The target is trehalose 6-phosphate phosphatase from Haematobacter, possibly a single domain of the enzyme. Its binding site is made largely of loops, with some helix and strand, and mixes charged side chains with nonpolar ones. The binder is a nanobody (VHH).

Target sequence: MQISQTPPPVADRDSLADPVAAAEATLRSLPAVSDRWAMFLDIDGTLVDLADSPDGIVVEEGLPARLTRLSGLLGGALALVTGRSLARAEAMFMPARLPIAGLHGAELRGADQPPPPRDYLIAKAGAASFAERTPGVLFEDKGLAFALHYRGLPQAEADVRREMEAALASAGSDFQLQSGKMVAELRPASGDKGTAIAAFLARAPFQGRLPLAIGDDLTDEAMFRSAADRGGRGIRIGPTLEGSAATERLPTPAALRALLAEIVR

Starting nanobody: QVQLVETGGGLVQPGGSLKLSCAASGSTSRVLVYGWYRQAPGKQRELVATMTNKGVTSSEDSVKGRFTISRDNAKNTVYLQMNSLKPEDTAVYYCNAWVLSDGPIDYWGQGTQVTVSS

Backbone model:
Amino acid sequence: MQISQTPPPVADRDSLADPVAAAEATLRSLPAVSDRWAMFLDIDGTLVDLADSPDGIVVEEGLPARLTRLSGLLGGALALVTGRSLARAEAMFMPARLPIAGLHGAELRGADQPPPPRDYLIAKAGAASFAERTPGVLFEDKGLAFALHYRGLPQAEADVRREMEAALASAGSDFQLQSGKMVAELRPASGDKGTAIAAFLARAPFQGRLPLAIGDDLTDEAMFRSAADRGGRGIRIGPTLEGSAATERLPTPAALRALLAEIVR
Amino acid sequence: QVQLVETGGGLVQPGGSLKLSCAASGSTSRVLVYGWYRQAPGKQRELVATMTNKGVTSSEDSVKGRFTISRDNAKNTVYLQMNSLKPEDTAVYYCNAWVLSDGPIDYWGQGTQVTVSS
């Protein structure tokens, strides 16, 4: 307690630290303990500000170079974990060459991906075969997810729904269906970002390190939980920690970028 | 990445015909489905007809037999031939290109007005 010249008889051991001050302390400590931590960073709403369209995203000049330096500080134990495709995330951060989990962990670079379950692969092959037999229905292979699009044959909606419900029944309770505009997608039921963190932590240079996960939205909750389960920490970017497994917070992507620039001068 | 420009709209009497054109430019080889949509005043945009990159066509029941979607691959142009036009076909007609890239993306033209009245 910094205020105690004469400590009161109260022991405020539950000193609820300001979660923003806690995040600042966590990040500022990294140079001194860099060999103990592995960092996992979301992109949209975390490293970059949100935009109205995918083409409106701006990567702050110098950010890729700072991430490269931060990765060097951490002995290479820094990865991006994003809903964007791996190819798009790479393009955004050129010339930085960082480990990346794209499509919420369905695409991995810099880690081995565990093989998908056999029942999932059977379900995926069935959906692909259905699309081959049904001109106008388009199969989208997303790796650990797949979708049937019926925009070219809107009358196929009921058949696509029936096919994907069968696929879900085959793939099991680790998966869920998500419907959209003329599309049905089968995807993991829980957050893929937690699985992506586990895949990175299984191998050098991440192996043996405590995970520090930083993200801003619901899809990042899986990696916050995974980090906490491993004795690591989570930092949520946004106005509140309500409903989050993260225990630390920064208000904005700009606040995060400023701290990263400070620690890798 | 895909630009679409519609032409061919106008005023026509009931029973008449129009042919709409949609000139596509940019990364058109990536387009998987072209479509025509329409929006009447005060109503939601509704699908009229689609064509896949493999030539599979579909049209809404209300226009089936009267409207035909087609494509000239050499010109990167998609057409909507509209026959036996009715006053209820009055709307702004929009060309759409659908691409799977980093997820599904719709590209829209600015639209062309079709008015069917006596």
């Amino acid at each position: 307690m910094q205020i105690s010249q004469t400590p009161p008889p109260v022991a405020d051991r539950d000193s609820l630290a300001d979660p923003v001050a806690a995040a600042e302390a966590t990040l500022r400590s990294l140079p001194a303990v860099s060999d103990r931590w592995a960092m996992f960073l979301d992109i949209d709403g975390t490293l970059v500000d949100l935009a109205d369209s995918p083409d409106g995203i701006v990567v702050e000049e110098g950010l890729p170079a700072r991430l490269t330096r931060l990765s060097g500080l951490l002995g290479g134990a820094l990865a991006l974990v994003t809903g964007r495709s791996l190819a798009r995330a790479e393009a955004m951060f050129m010339p930085a060459r960082l480990p990346i989990a794209g499509l919420h962990g369905a695409e991995l670079r810099g880690a081995d991906q565990p093989p998908p379950p056999r029942d999932y692969l059977i379900a995926k092959a069935g959906a692909a075969s259905f699309a081959e037999r049904t001109p106008g229905v388009l199969f989208e292979d997303k790796g650990l997810a797949f979708a049937l699009h019926y925009r070219g044959l809107p009358q196929a909606e009921a058949d696509v729904r029936r096919e994907m419900e069968a696929a879900l029944a085959s793939a099991g309770s680790d998966f869920q269906l998500q419907s959209g505009k003329m599309v049905a997608e089968l995807r993991p039921a829980s957050g893929d970002k937690g699985t992506a963190i586990a895949a990175f932590l299984a191998r050098a240079p991440f192996q043996g390190r405590l995970p520090l996960a930083i993200g801003d939205d619901l899809t990042d909750e899986a990696m916050f939980r995974s980090a906490a389960d491993r004795g690591g920490r989570g930092i949520r970017i946004g106005p509140t920690l309500e409903g989050s497994a993260a225990t630390e917070r920064l208000p904005t992507p700009a606040a995060l970028r400023a701290l990263l620039a400070e620690i890798v001068r | 990445q895909v630009q679409l420009v519609e032409t061919g709209g106008g005023l026509v009497q009931p029973g008449g015909s129009l042919k709409l054109s949609c000139a596509a430019s940019g990364s058109t080889s990536r387009v998987l489905v072209y479509g025509w949509y329409r929006q009447a005043p005060g109503k939601q945009r509704e699908l009229v007809a689609t064509m896949t990159n493999k030539g599979v066509t579909s049209s809404e029941d209300s226009v089936k037999g009267r409207f035909t979607i087609s494509r000239d691959n050499a010109k990167n142009t998609v057409y909507l031939q509209m026959n036996s036009l009715k006053p209820e076909d009055t709307a702004v007609y929009y060309c759409n290109a659908w691409v799977l890239s980093d997820g599904p993306i719709d590209y829209w033209g600015q639209g062309t007005q079709v008015t069917v009245s006596s």

Residues are numbered sequentially along each chain, not by an antibody scheme. Every structure and binding outcome here is computed, and none comes from a measurement.

In the starting model, binder Leu32 of CDR1 lies against target Leu138, and Val33 against target Arg151 and Gly152. Framework Leu47 meets target Pro154. In CDR2, Thr52 and Val56 rest on target Gly152 and Pro135 respectively, and Ser58 hydrogen-bonds to target Gln155. CDR3 contributes Trp98, Leu100, Asp102 and Asp106. This nanobody is the initial working design, meaning the best so far, from which each candidate is made.

Versus the working design, V33L/W98V/L100G/D102N is predicted to bind far worse. No reliable pose emerges, so only the old contacts can be read. Binder Trp98 had covered target Leu138, His149 and Arg151, Leu100 had met target Glu140 and His149, and Asp102 had touched target Arg88. Shrinking Trp98 and Leu100 plausibly removes much of that packing, although the bulkier residue at 33 and the lost charge at 102 may also contribute.

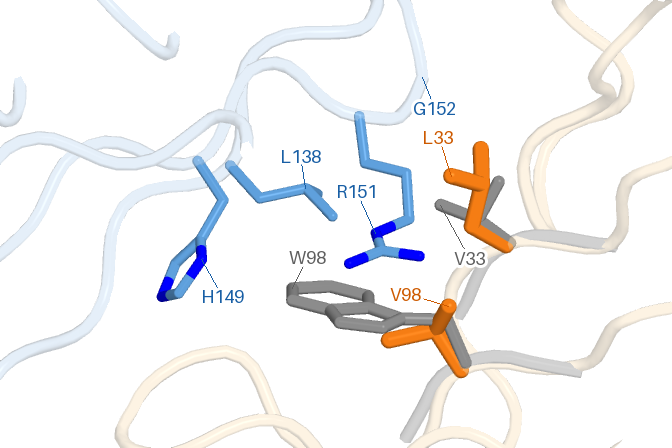
W98V and V33L laid onto the earlier design's pose, with old side chains in gray, new ones in orange, and target Leu138, His149, Arg151 and Gly152 in blue. These views use one predicted model apiece and draw its polar contacts as dashes; the text counts only contacts that most of the models share.

The binder is next altered by L32I/V33I/S58H, and its predicted grip on the target loosens sharply. This candidate cannot be placed with confidence either. The CDR1 mutations keep their hydrophobic character but change the shapes presented to target Leu138, Arg151 and Gly152. Histidine puts a ring where the small binder Ser58 had bonded to target Gln155. Poor steric fit is possible at any of these positions.

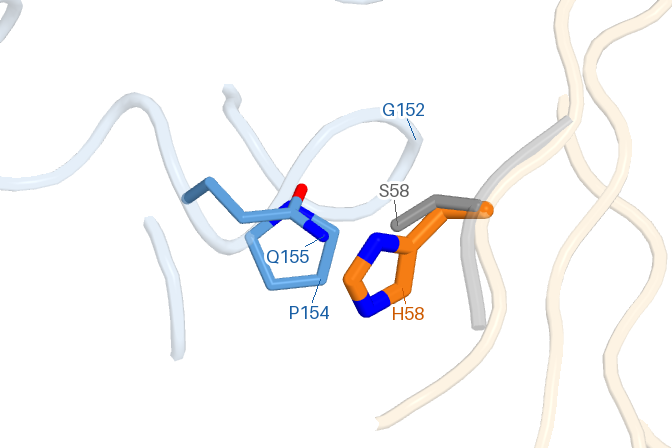
S58H laid onto the earlier design's pose, beside target Gly152, Pro154 and Gln155.

The binder bearing L100R is expected to stick far less well than the working design. Binder Leu100 had packed against target Glu140 and His149, and this mutation alone leaves no dependable pose. An arginine might seem a natural partner for the glutamate, but the result suggests that the spot suits a compact nonpolar side chain better than a long, charged one.

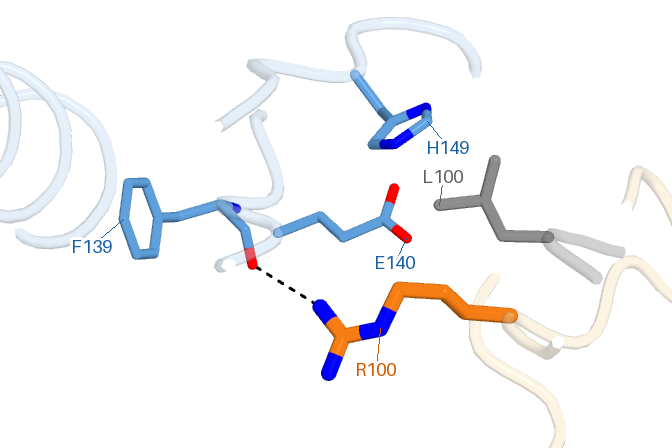
L100R with target Phe139, Glu140 and His149.

Compared with the working design, L32N/T52D/S58D binds better in the prediction. Binder Asp58 lies against target Leu153, Pro154 and Gln155 and hydrogen-bonds to the Gln155 backbone, a broader engagement than serine made. Binder Thr50 also comes to rest on target Pro154. Asn32 keeps the contact with target Leu138, while Asp52 only grazes target Gly136 and Gly152. A carboxylate is a good acceptor for a backbone amide, so Asp58 is a plausible source of the gain, though its effect is not isolated. All three mutations are carried forward.

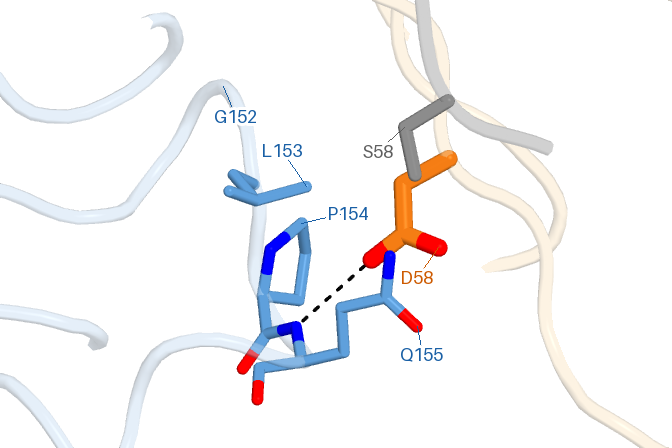
S58D with target Gly152, Leu153, Pro154 and Gln155.

With N32L/D58T/W98N/D102Y, the modelled grip becomes much looser, and no trustworthy pose is found. Position 32 merely returns to leucine, and binder Asp102 has no stable contact in the working design at this stage. The likelier costs are the loss of the Asp58 carboxylate beside target Gln155 and of the Trp98 ring over target Leu138, His149 and Arg151. A clash from the new tyrosine cannot be excluded.

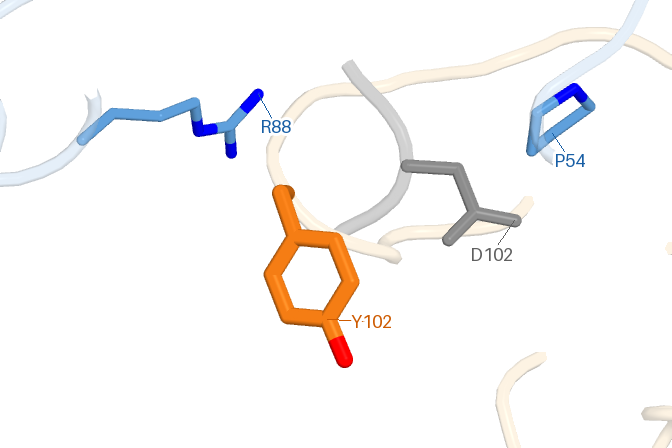
D102Y laid onto the earlier design's pose, near target Pro54 and Arg88.

The candidate carrying N32E/V99I/I105W/D106E is predicted to stick better than the working design. Where binder Ile105 had only brushed target Ser53, Trp105 spreads across target Ala51, Asp52, Ser53, Pro54 and Ile57. Glu106 keeps the salt bridge that aspartate made with target Arg151 and, being a methylene longer, also reaches target Lys181. Glu32 stays on target Leu138, and Ile99 skims target Pro54.

Neighbouring contacts shift as well. Binder Ser27 gains a hydrogen bond and Arg30 a salt bridge to target Asp55, with Arg30 also meeting target Pro54. Binder Gln1 and Tyr107 give up their packing on those residues. The broad indole and the longer acid both offer reasonable explanations, and all four mutations enter the working design.

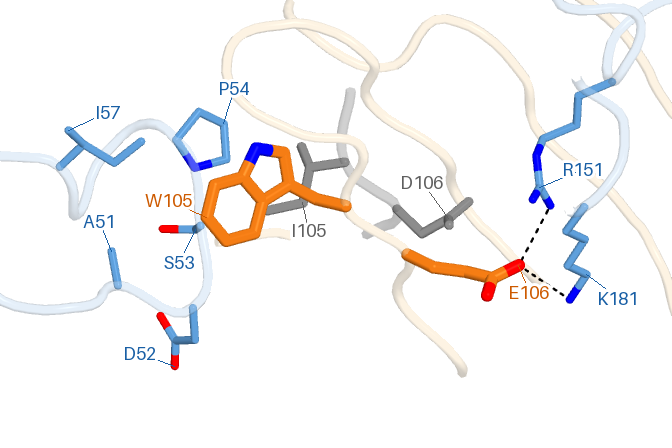
I105W and D106E with target Ala51, Asp52, Ser53, Pro54, Ile57, Arg151 and Lys181.

Relative to this working design, D52Q is computed to bind worse. Binder Asp52 had made only glancing contact with target Gly136 and Gly152, whereas Gln52 packs against Gly136 and hydrogen-bonds to its backbone. The contacts do not explain the decline, which shows that an added hydrogen bond need not improve a design.

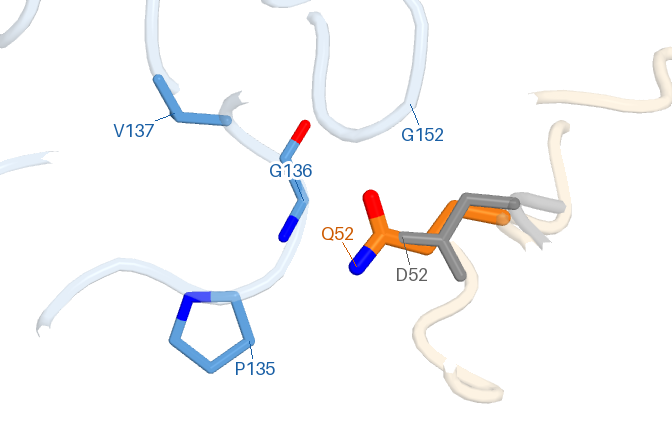
D52Q with target Pro135, Gly136, Val137 and Gly152.

Altering the binder by S101G greatly weakens its predicted hold. Binder Ser101 had scarcely touched target Pro54, yet the candidate has no reliable pose, so lost contact is an unlikely explanation. Glycine allows the backbone more freedom and may unsettle the CDR3 conformation that positions the neighbouring side chains.

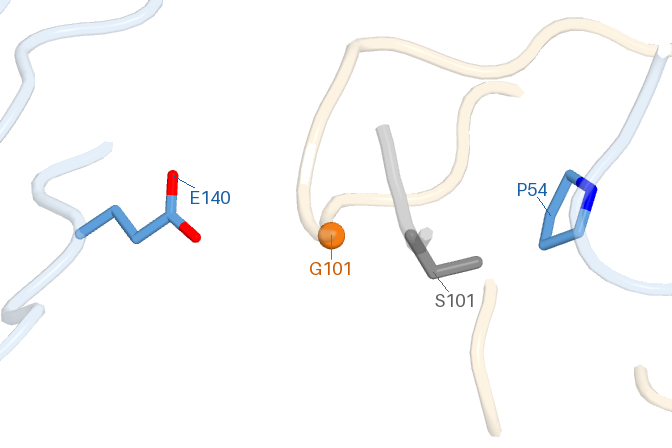
S101G with target Pro54 and Glu140.

The binder bearing D102S is expected to adhere less well than the working design. By this stage binder Asp102 packs against target Ile57 and forms salt bridges with target Arg84 and Arg88. Serine keeps only faint contact with target Pro54, Ile57 and Arg88. Binder Tyr107 also loses its hydrogen bond to the backbone of target Asp52, while the backbone of binder Gln1 gains one to target Asp55. The arginine pair appears to favor a negative charge opposite it.

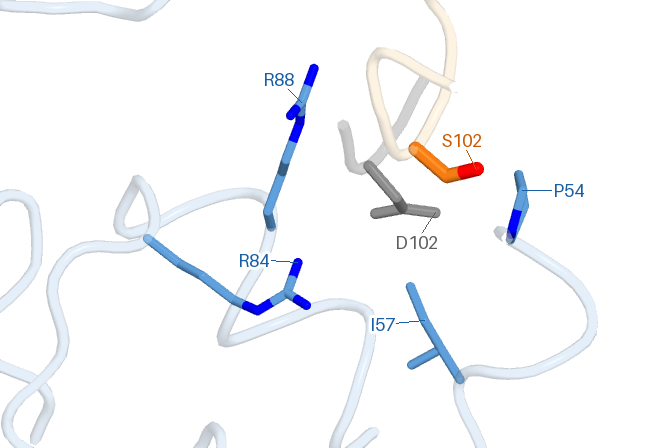
D102S with target Pro54, Ile57, Arg84 and Arg88.

Versus the working design, P104E is predicted to bind better. Binder Pro104 had no persistent contact, whereas Glu104 lies against target His149 and forms a salt bridge with target Arg151. Binder Ser101 and Asp102 gain packing on target Pro54 and Arg88 respectively, while Arg30 loses its contact with that proline. The benefit probably comes from placing another acid beside a basic patch, and removing proline may also let CDR3 settle differently. The mutation is retained.

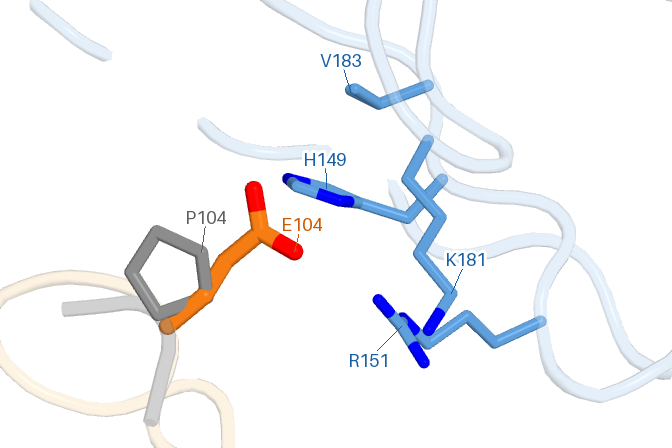
P104E with target His149, Arg151, Lys181 and Val183.

The binder is then changed by R30S/D58E/D102E/W105F, and its computed grip is greatly loosened. With no credible pose, the cause can only be inferred. Serine cannot reproduce the salt bridge from binder Arg30 to target Asp55, and phenylalanine offers less surface than Trp105 to the target stretch from Ala51 to Ile57. The glutamates preserve charge, but may overshoot the places where Asp58 meets target Gln155 and Asp102 meets target Arg84 and Arg88.

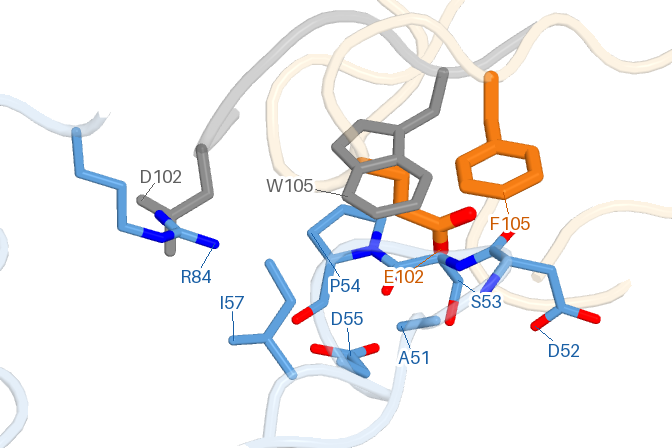
W105F and D102E laid onto the earlier design's pose, with target Ala51, Asp52, Ser53, Pro54, Asp55, Ile57 and Arg84.

The candidate with V56S/D58L/Y107V is modelled as sticking far worse than the working design. Binder Leu58 still touches target Pro154 and Gln155, but lacks the aspartate's hydrogen bonds to the Gln155 backbone and side chain. Ser56 hardly reaches target Pro135, where valine had covered both Pro135 and Gly136. Val107 loses the tyrosine's bond to the backbone of target Asp52. Binder Thr50 trades packing on target Pro154 for a hydrogen bond to the Gly152 backbone, which apparently does not offset these combined losses.

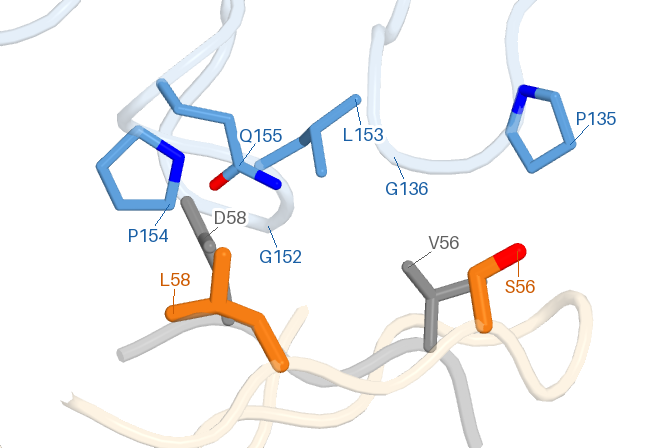
D58L and V56S with target Pro135, Gly136, Gly152, Leu153, Pro154 and Gln155.

Set against the working design, W105V is predicted to bind worse. The broad contact of binder Trp105 with target Ala51 through Pro54 and Ile57 shrinks to a light touch on Pro54. Binder Ser101, Asp102 and Tyr107 also lose contacts with target Pro54, Ile57 and Asp52 respectively. This single mutation shows that the tryptophan matters in its own right, perhaps because it also helps seat the surrounding loop.

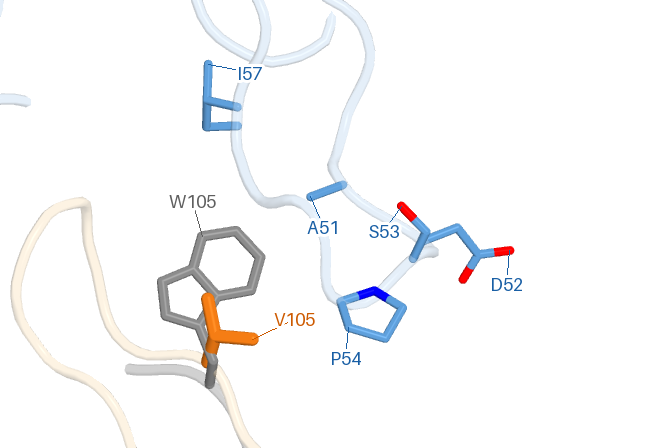
W105V with target Ala51, Asp52, Ser53, Pro54 and Ile57.

When the binder is altered by R30S/D102F/W105G, its expected hold slackens greatly. Binder Ser30 and Gly105 make no lasting contact, so the salt bridge to target Asp55 and the indole packing both vanish. Phe102 only brushes target Arg88, in place of the aspartate's pairing with Arg84 and Arg88. Binder Ser101, Glu104 and Tyr107 lose contacts too. The drop exceeds that of D102S or W105V alone, consistent with accumulating losses, although the substitutions differ.

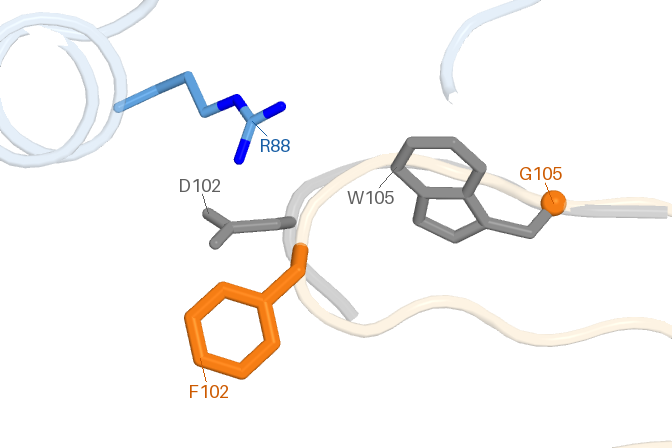
W105G and D102F near target Arg88, with the old binder laid onto the new pose.

The binder bearing N96W is predicted to stick far worse than the working design. Binder Asn96 had only grazed target Arg151, and Trp96 packs against it. Binder Gln1 and Thr50 gain hydrogen bonds to target Asp55 and Gly152, while Tyr107 loses its bond to target Asp52. These contacts do not account for so large a decline. One possibility is that a bulky ring at the base of CDR3 strains the loop.

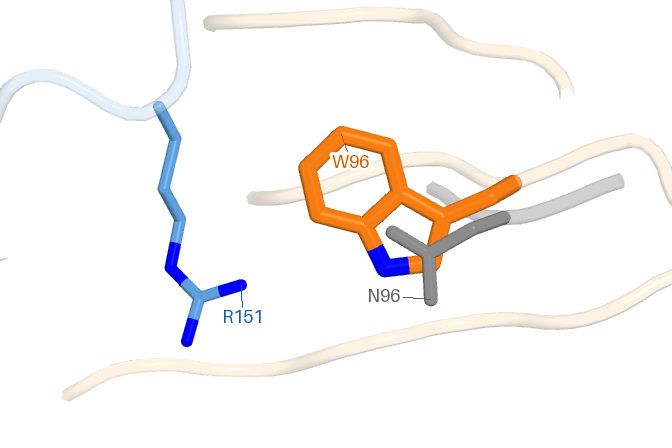
N96W with target Arg151.

The best design overall is the P104E candidate, which differs from the start by L32E/T52D/S58D/V99I/P104E/I105W/D106E. It is predicted to bind far better than the starting nanobody, and its interface is modelled with confidence.

Final nanobody: QVQLVETGGGLVQPGGSLKLSCAASGSTSRVEVYGWYRQAPGKQRELVATMDNKGVTDSEDSVKGRFTISRDNAKNTVYLQMNSLKPEDTAVYYCNAWILSDGEWEYWGQGTQVTVSS

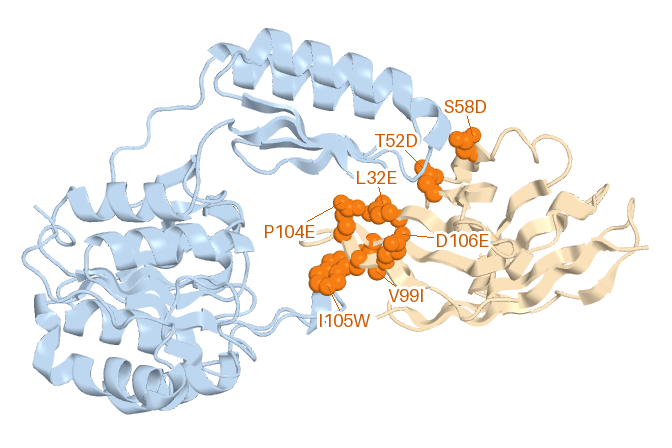
The whole final complex, with the target in pale blue, the binder in pale orange and the side chains that differ from the start as orange spheres.

For this target, the predictions favor a CDR3 that combines acidic side chains with large nonpolar ones. Binder Asp102 faces target Arg84 and Arg88, Glu104 pairs with target Arg151, and Glu106 bridges target Arg151 and Lys181. A broad aromatic ring at binder position 105 covers the target segment around Pro54, while Trp98 and Leu100 cover the target strand surface around Leu138 and His149. Outside CDR3, the favored design has a short hydrogen-bond acceptor, Asp58, at target Gln155, a small hydrophobe, Val56, on target Pro135, and Arg30 opposite target Asp55. Support for these three, and for Trp98 and Glu106, comes only from combined mutations. Binder position 32 seems more permissive, meeting target Leu138 as leucine, asparagine or glutamate.

The predictions disfavor shrinking binder Trp105 to valine, removing the charge at 102, and introducing arginine at 100 or glycine at 101. They also disfavor glutamine at 52 and tryptophan at 96, where a larger side chain adds contact yet lowers the predicted binding.